# Side-chain replacements in a minibinder against a PhnB-like protein

The binder covered a patch of β-strands, the loops beside them and a short helical stretch on a PhnB-like domain-containing protein from Actinomycetota. The strands offered aromatic and methionine side chains, with polar and charged groups among them.

Target sequence: MTFNTYLFFSGGTCAEAFEQYATVFGGEVTIMRNSDVPAEQRMPGAPDEAVMHAALKVGDALLMGSDDPSGDGGPKVGFNVSYTAPDSETAGRVFAALSEGGDVTMPMQATFWAPAFGMVTDRFGVPWMVDCYQAES

Starting binder, 83 residues: GIDFKALKASGRLEDIQEAMRAFKQMYDKSDSQPVPEEYAKALFRDFGITAEDLKDVAKRKKILQKLFLDYNAAFFTVLYQQQ

Computed backbone of the complex, before any changes:
Amino acid sequence: MTFNTYLFFSGGTCAEAFEQYATVFGGEVTIMRNSDVPAEQRMPGAPDEAVMHAALKVGDALLMGSDDPSGDGGPKVGFNVSYTAPDSETAGRVFAALSEGGDVTMPMQATFWAPAFGMVTDRFGVPWMVDCYQAES
Amino acid sequence: GIDFKALKASGRLEDIQEAMRAFKQMYDKSDSQPVPEEYAKALFRDFGITAEDLKDVAKRKKILQKLFLDYNAAFFTVLYQQQ
Repeated sequence: MTFNTYLFFSGGTCAEAFEQYATVFGGEVTIMRNSDVPAEQRMPGAPDEAVMHAALKVGDALLMGSDDPSGDGGPKVGFNVSYTAPDSETAGRVFAALSEGGDVTMPMQATFWAPAFGMVTDRFGVPWMVDCYQAES
Repeated sequence: GIDFKALKASGRLEDIQEAMRAFKQMYDKSDSQPVPEEYAKALFRDFGITAEDLKDVAKRKKILQKLFLDYNAAFFTVLYQQQ
């Protein structure tokens, strides 16, 4: 059993976000745009290039999202997407990539429960926790 | 009449799409036509959306976009669970 997140993106940024996440995490991205479906099934009030559905699959993990043409904007709050890196070098690299143009709310640092932990709201408004539990050898 | 809550709760892709088509049709006609009475009744019964909420065209359009997005996310979540 797994839990999956479905994210909504203002400003037409879903495709850019998911392509960036594929670069950062690896895995396979799927993008379905408004123009890919018959007109009667398209997202109302959205352009043809708007993302009706995006998915990133990394192993057994699945992240999903869509563009939100309603224009609510702002950072996503009340949750974090958590990523556990296999080692501290990967944690640092991923955290730096997610931090580009974002808002670091806790710099990558050691804690009593993890040798690396950081928090950032990325440039697409997605709040992340990046950690690593494996000590350096 | 149409029951939007039941269509989503069924977990059937075609039922979720039926609701999505209704939201889109209402959206697409909002500049020229009021919401059909049958749909207005269903929106009130299922979501508490009142005739006053639907009176302003801009507010009506935003409500319909948000309902479509919610059902679209449900559609793809069900689709992935079936794979």

Helix 5 of the binder lay across the strands and neighboring loops, while helix 2 met the target between E40 and G45. All structures were predicted, and each effect came from comparing modelled interfaces, with nothing measured. Every step was made on the template, the best design up to that point.

## Step 1: Q17→F

With Q17→F in helix 2, predicted affinity fell. The glutamine had only grazed target Q41, whereas the phenylalanine packed against it. Binder Q65 and L69 picked up target P69 and M43, respectively, but binder F68 lost target R42. A large, rigid ring may have been a poor match for this polar edge, although the contacts gave no clear cause. The starting design remained the template.

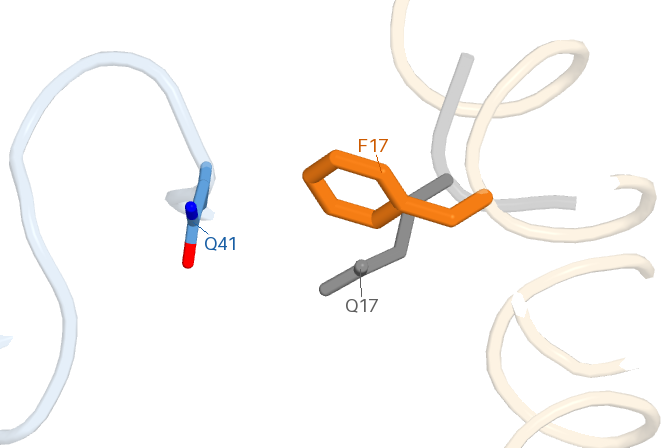
Q17→F beside target Q41, with the old side chain in gray, the new one in orange and target residues in blue. In every panel, a dashed line is a polar contact in that particular model; some don't hold up in repeat predictions, and the text doesn't count them.

## Step 2: K24→Y + Q65→K

The calculation strongly disfavored K24→Y + Q65→K, and it could not place the variant reliably. In helix 2, K24 had rested along target E40, Q41 and R42. In helix 5, Q65 had hydrogen-bonded to the backbone of target P44 and packed against S70. Tyrosine lacks the flexibility of lysine, and lysine differs from glutamine in both reach and charge, so either replacement could have spoiled the fit.

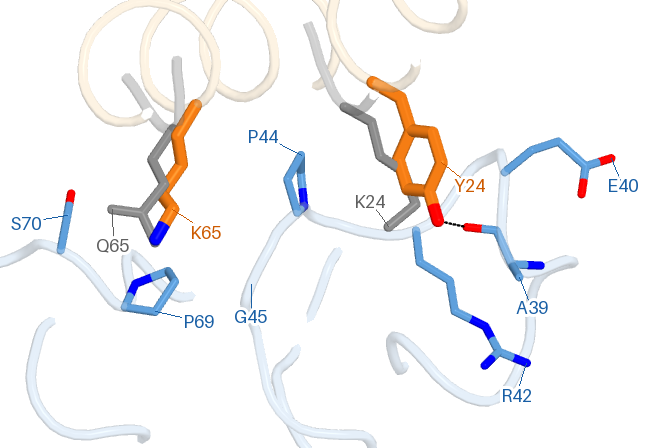
K24→Y + Q65→K near target E40, R42, P44 and S70.

## Step 3: F76→A

F76→A had a large negative predicted effect, leaving no dependable binding arrangement. The phenylalanine, on helix 5, had packed against M32 and H53 on the target's strands. The methyl group of alanine could cover little of that surface. Since nothing else was replaced, this pointed to the ring as an anchor of the modelled interface.

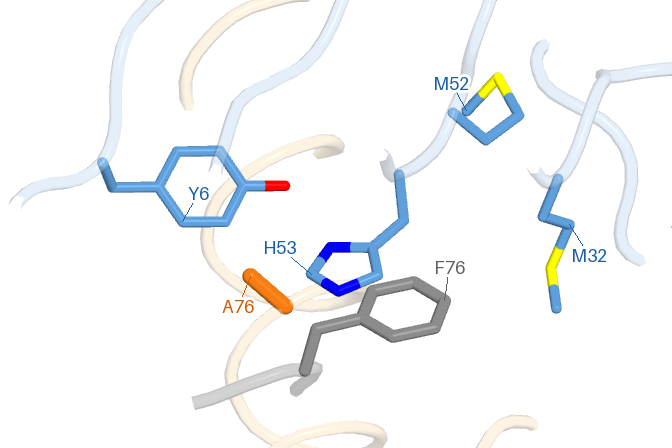
F76→A with target Y6, M32, M52 and H53.

## Step 4: Q17→M + Y80→M

The pair Q17→M + Y80→M came out far behind in the prediction, and its position on the target was uncertain. Q17 had made only a faint contact with target Q41. Y80, late in helix 5, had hydrogen-bonded to target H53 and packed against H53, A55 and L62. Methionine could offer nonpolar packing but no comparable hydrogen bond. That was a plausible cost, though the part played by M17 was unknown.

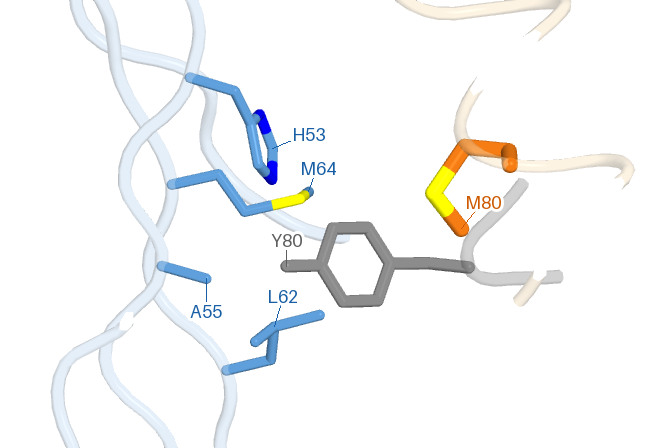
Y80→M with target H53, A55, L62 and M64.

## Step 5: K62→L + Y80→E

Predicted affinity rose with K62→L + Y80→E, both in helix 5. The glutamate kept a hydrogen bond to target H53, added a salt bridge to target K57 and packed against target L62 and M64. Binder position 62 stayed peripheral: lysine had brushed target S70 and D72, and leucine brushed only S70. Binder Q65 also gained contact with target P69.

A carboxylate able to reach both a histidine and a lysine seemed the likelier source of the gain, but neither replacement was tested alone. This variant became the template.

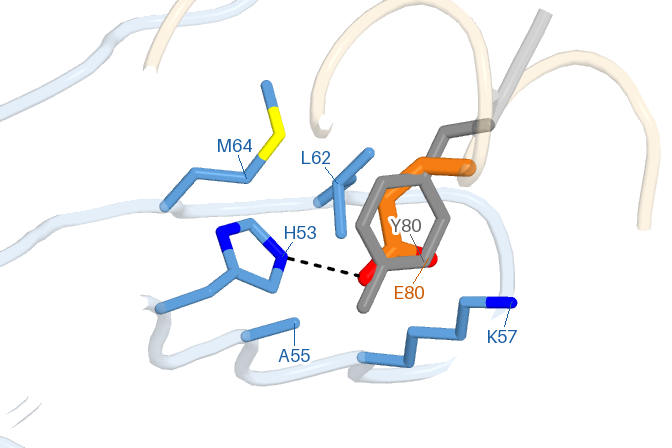
Y80→E with target H53, A55, K57, L62 and M64.

## Step 6: F76→V

F76→V ranked far worse than the new template. The ring had spanned target M32, M52 and H53, while valine touched Y6 and H53 and reached neither methionine. Binder L69 gained target M43 and P69, and binder A73 lost target F8. Nonpolar character alone was apparently insufficient at position 76, where reach and a flat face seemed to matter too.

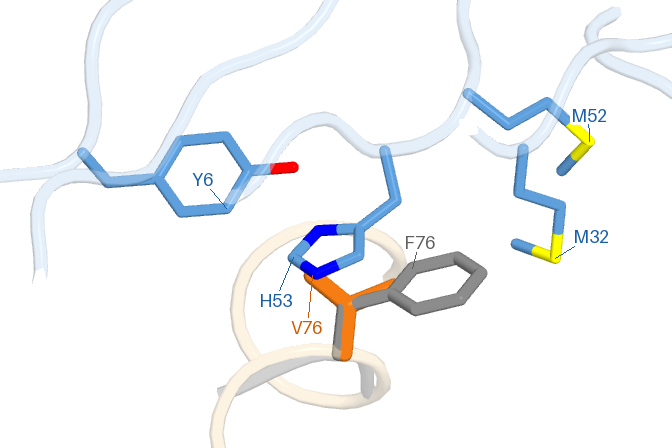
F76→V among target Y6, M32, M52 and H53.

## Step 7: Y27→F + L62→R

For Y27→F + L62→R, the predicted effect was strongly negative. In helix 2, phenylalanine lay against target P44 and G45 just as tyrosine had. Arginine at binder position 62 found no stable partner where leucine had grazed target S70, and binder K66 lost its hydrogen bond to that serine. These modest differences did not explain so large a drop, nor show which replacement caused it.

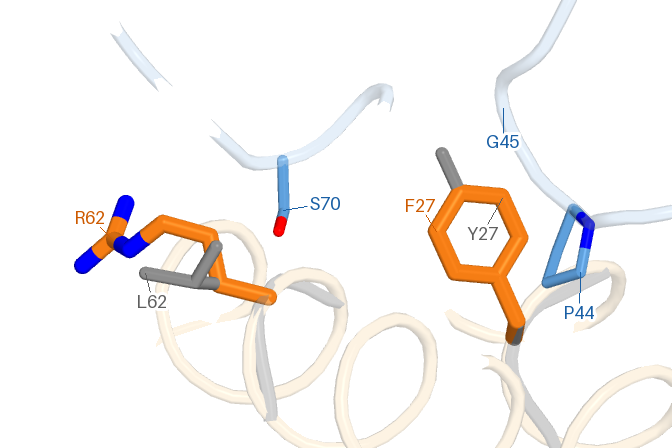
Y27→F + L62→R near target P44, G45 and S70.

## Step 8: F68→Q

Predicted affinity fell steeply with F68→Q, and the binder settled in a different pose. From helix 5, the phenylalanine had packed against target R42, M43, P44 and M52. Glutamine retained the methionines, touched target P69, and hydrogen-bonded to target S66 and the backbone of D67, but it lost R42 and P44. The new polar bonds evidently did not make up for a ring fitted between loop and strand, which may also have set the binder's orientation.

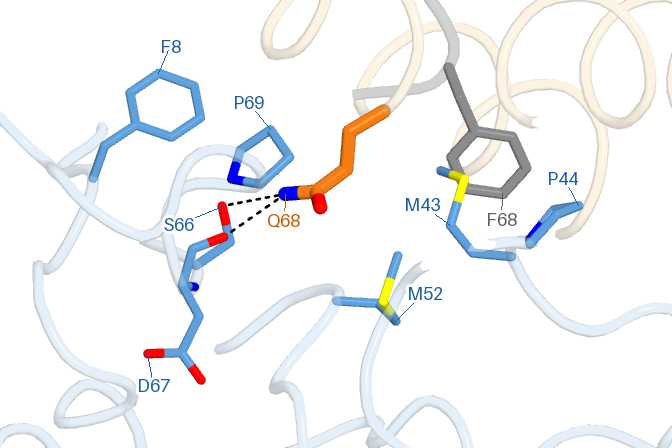
F68→Q with target M43, P44, M52, S66, D67 and P69.

## Step 9: K24→V + F76→W

K24→V + F76→W was heavily disfavored by the calculation, which gave no trustworthy pose. Valine was probably too short to follow target E40, Q41 and R42 as lysine had. Tryptophan kept position 76 aromatic but may have been too bulky for the space beside target M32, M52 and H53. The two effects could not be separated.

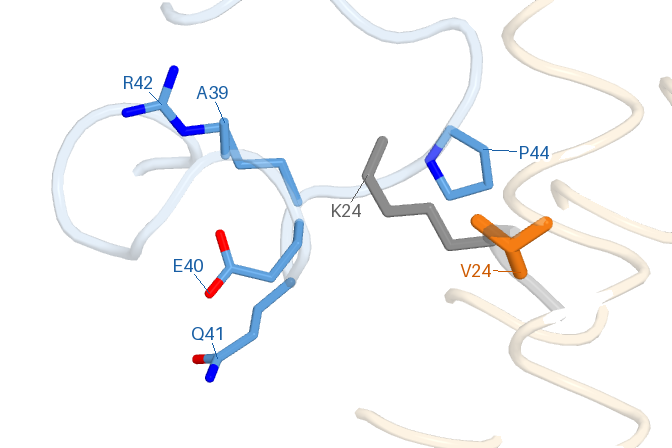
K24→V near target E40, Q41 and R42, with the variant laid onto the earlier design's pose.

## Step 10: F68→I + E80→S

The variant with F68→I + E80→S ranked much worse and could not be positioned with confidence. Isoleucine put a smaller, branched group where the ring had met target R42, M43, P44 and M52. Serine removed the charge that had paired with target K57 and was probably too short to bond with H53. Separate parts of helix 5 thus changed at once, and either could have been responsible.

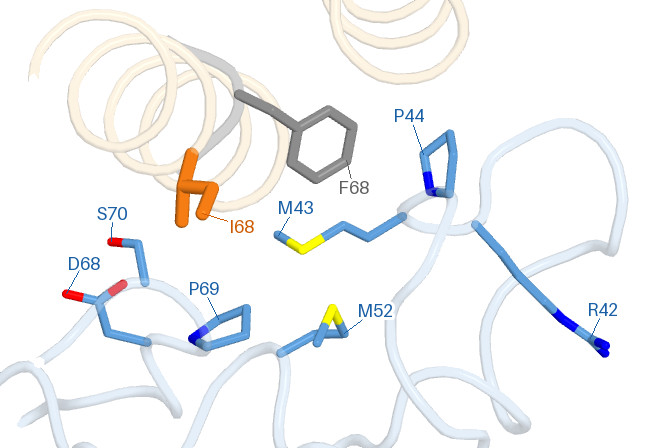
F68→I with target R42, M43, P44 and M52.

## Step 11: E80→R

E80→R came out behind in the prediction. Arginine still packed against target L62 and M64, but the hydrogen bond to H53 and the salt bridge to K57 were gone. Binder Q65 also lost target P69. With the local packing preserved, the result suggested that glutamate's polar interactions mattered, and a positive charge near target K57 may have added repulsion.

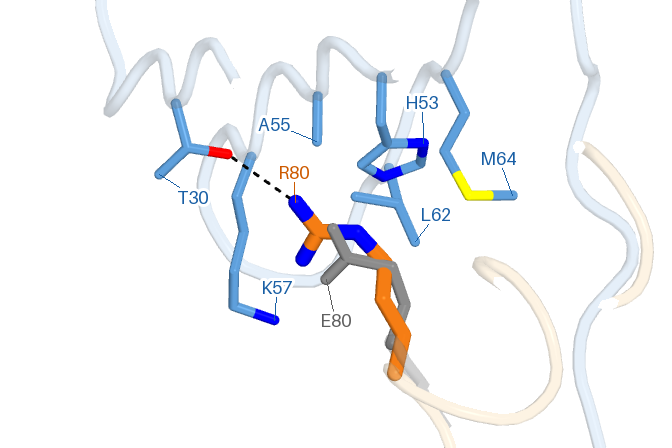
E80→R with target H53, K57, L62 and M64.

## Step 12: Y27→H + N72→H

The predicted effect of Y27→H + N72→H was negative. The smaller ring at binder position 27 kept target P44 but lost G45. In helix 5, H72 reproduced both the asparagine's hydrogen bond to the backbone of target M52 and its packing on that residue. Nearby, binder F68 lost target M52, binder A73 lost target F8, and binder Q65 shifted its packing from target P69 to P44. Keeping a hydrogen bond may have counted for little once the surrounding packing loosened, though neither histidine could be singled out.

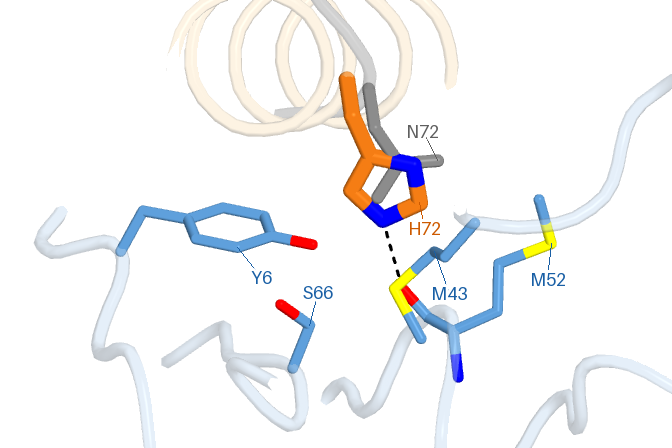
N72→H with target Y6, M43, M52 and S66.

## Step 13: Q17→L

Q17→L left predicted affinity essentially unchanged. In this template, the glutamine hydrogen-bonded to target Q41. Leucine packed against Q41 instead, and binder Q65 lost target P69. The hydrogen bond therefore appeared dispensable, and the earlier setback with phenylalanine more likely reflected size or shape than nonpolar character. The template kept Q17.

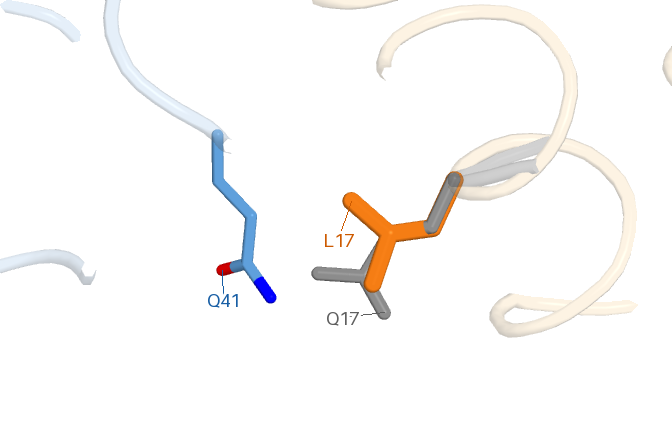
Q17→L beside target Q41.

## Step 14: A73→T

The calculation favored A73→T in helix 5. Threonine packed against the same aromatic residues as alanine, target Y6 and F8, while binder Q65 lost target P69 and binder K66 lost its hydrogen bond to target S70. No new partner accounted for the gain, but the somewhat larger side chain may have filled the space against the rings more closely. T73 joined L62 and E80 in the binder template.

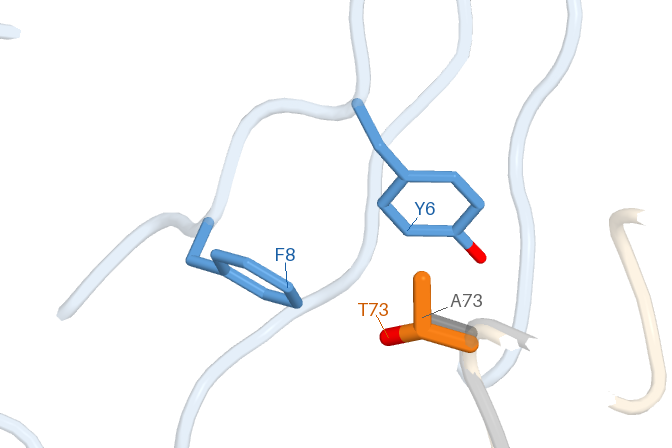
A73→T against target Y6 and F8.

## Step 15: F76→T + E80→S

With F76→T + E80→S, the design fell far behind in the prediction. Threonine hydrogen-bonded to target Y6 and H53 and still packed on H53, but it gave up M32 and M52. Serine only skimmed target M64, losing glutamate's bonds to H53 and K57. New contacts from binder R21 to target E40 and from binder F68 to target Q41 did not compensate. As at step 8, added hydrogen bonds accompanied the loss of a ring and a poorer result, although here the serine could have shared the blame.

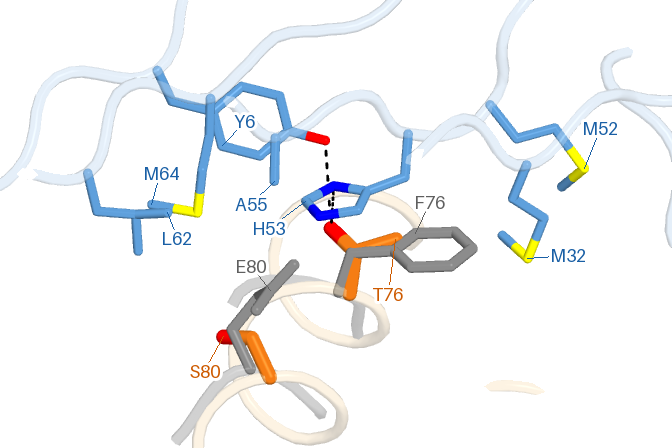
F76→T + E80→S with target Y6, M32, M52, H53 and M64.

## Step 16: L62→K + Q83→I

L62→K + Q83→I ranked about level with the template and was not carried forward. The binder's leucine had packed against target S70, and the restored lysine lightly touched target S70 and D72. At the binder's C-terminus, isoleucine lost glutamine's faint contact with target K57. Unless the effects cancelled, neither replacement mattered much, which fitted the idea that E80 had supplied the gain at step 5.

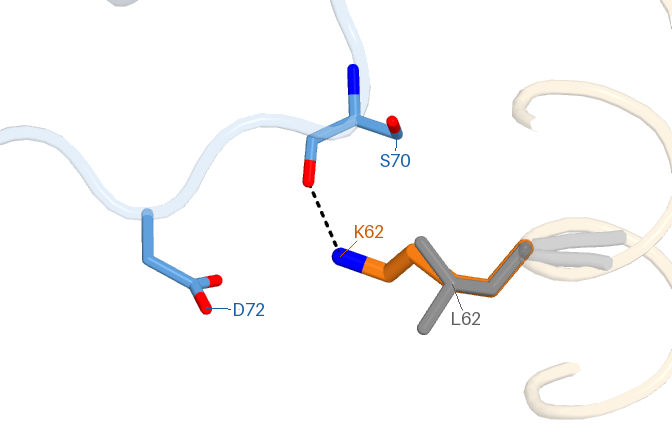
L62→K near target S70 and D72.

## Step 17: Q17→R + E80→Y

Predicted affinity dropped sharply for Q17→R + E80→Y, and no reliable pose emerged. Arginine displaced the glutamine bonded to target Q41, while tyrosine removed the salt bridge to target K57. Tyrosine had been accommodated at position 80 in the starting design, so its return alone was not an obvious explanation. The long, charged R17 or the altered background may have contributed.

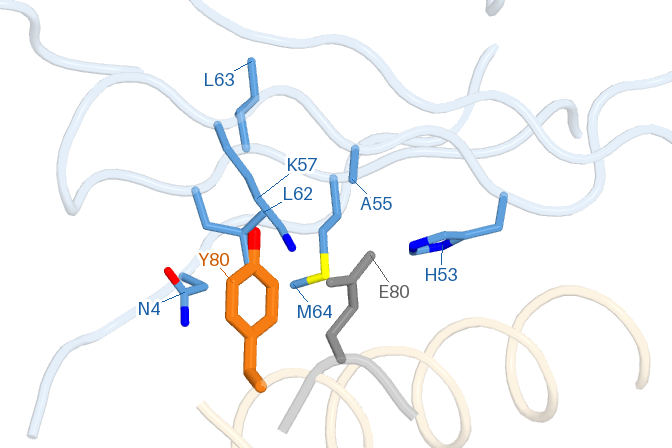
E80→Y near target H53, A55, K57, L62 and M64, with the variant laid onto the earlier design's pose.

## Step 18: D70→Q + V78→T

The binder replacements D70→Q + V78→T came out ahead in the prediction. Neither of these helix 5 positions held a steady contact with the target, before or after. Elsewhere, binder T77 gained packing on target Y6 and M64, and binder R21 on target E40, while binder E80 lost its packing on target H53 and M64 but kept its polar bonds. The effect was presumably indirect, perhaps a small change in how the helix sat, and could not be assigned to either replacement. Both were kept.

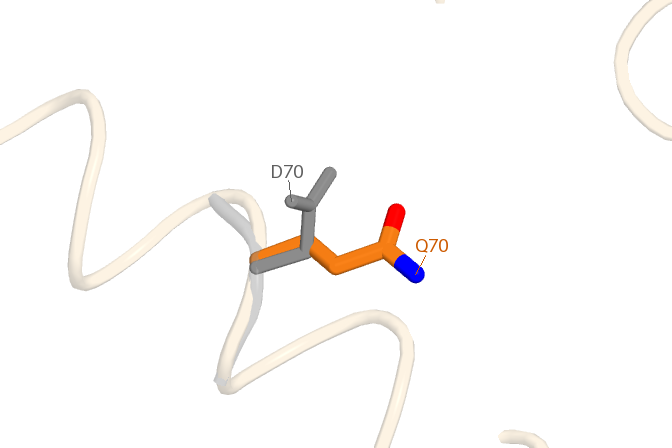
D70→Q, with no target residue close enough to be drawn.

## The resulting design

The step 18 variant was the best overall, carrying K62→L + D70→Q + A73→T + V78→T + Y80→E. It ranked far better than the start, and its interface was predicted with confidence.

Final binder: GIDFKALKASGRLEDIQEAMRAFKQMYDKSDSQPVPEEYAKALFRDFGITAEDLKDVAKRKLILQKLFLQYNTAFFTTLEQQQ

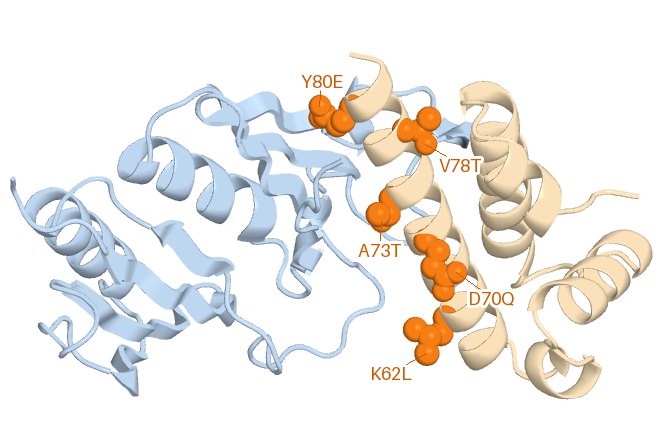
The whole final complex, with the target in pale blue, the binder in pale orange and the side chains that differ from the start as orange spheres.

## What this target wants from a binder

The predictions favored an interface built on two phenylalanines in helix 5: F68 against target Q41 to P44 and M52, and F76 against target M32, M52 and H53. They preferred threonine to alanine at binder position 73, facing target Y6 and F8. At position 80 they favored glutamate, which could reach both target H53 and K57.

Around this core, the best model retained binder Q65 and N72 as hydrogen-bond partners for the target backbone at P44 and M52, with binder L69 and T77 packing on the strands. Helix 2 contributed the long K24 along target E40 and R42, and the Y27 ring over target P44 and G45. Binder positions 24, 27, 65 and 72 were replaced only in pairs, so their individual requirements stayed uncertain. At the rim, binder position 17 accepted glutamine or leucine, and position 62 appeared to accept leucine or lysine.

The calculations argued against smaller or polar side chains at binder positions 68 and 76, even ones that added hydrogen bonds, and against arginine at 80 or phenylalanine at 17. They also suggested that positions without direct target contact, such as binder 70 and 78, were worth varying once the core was in place.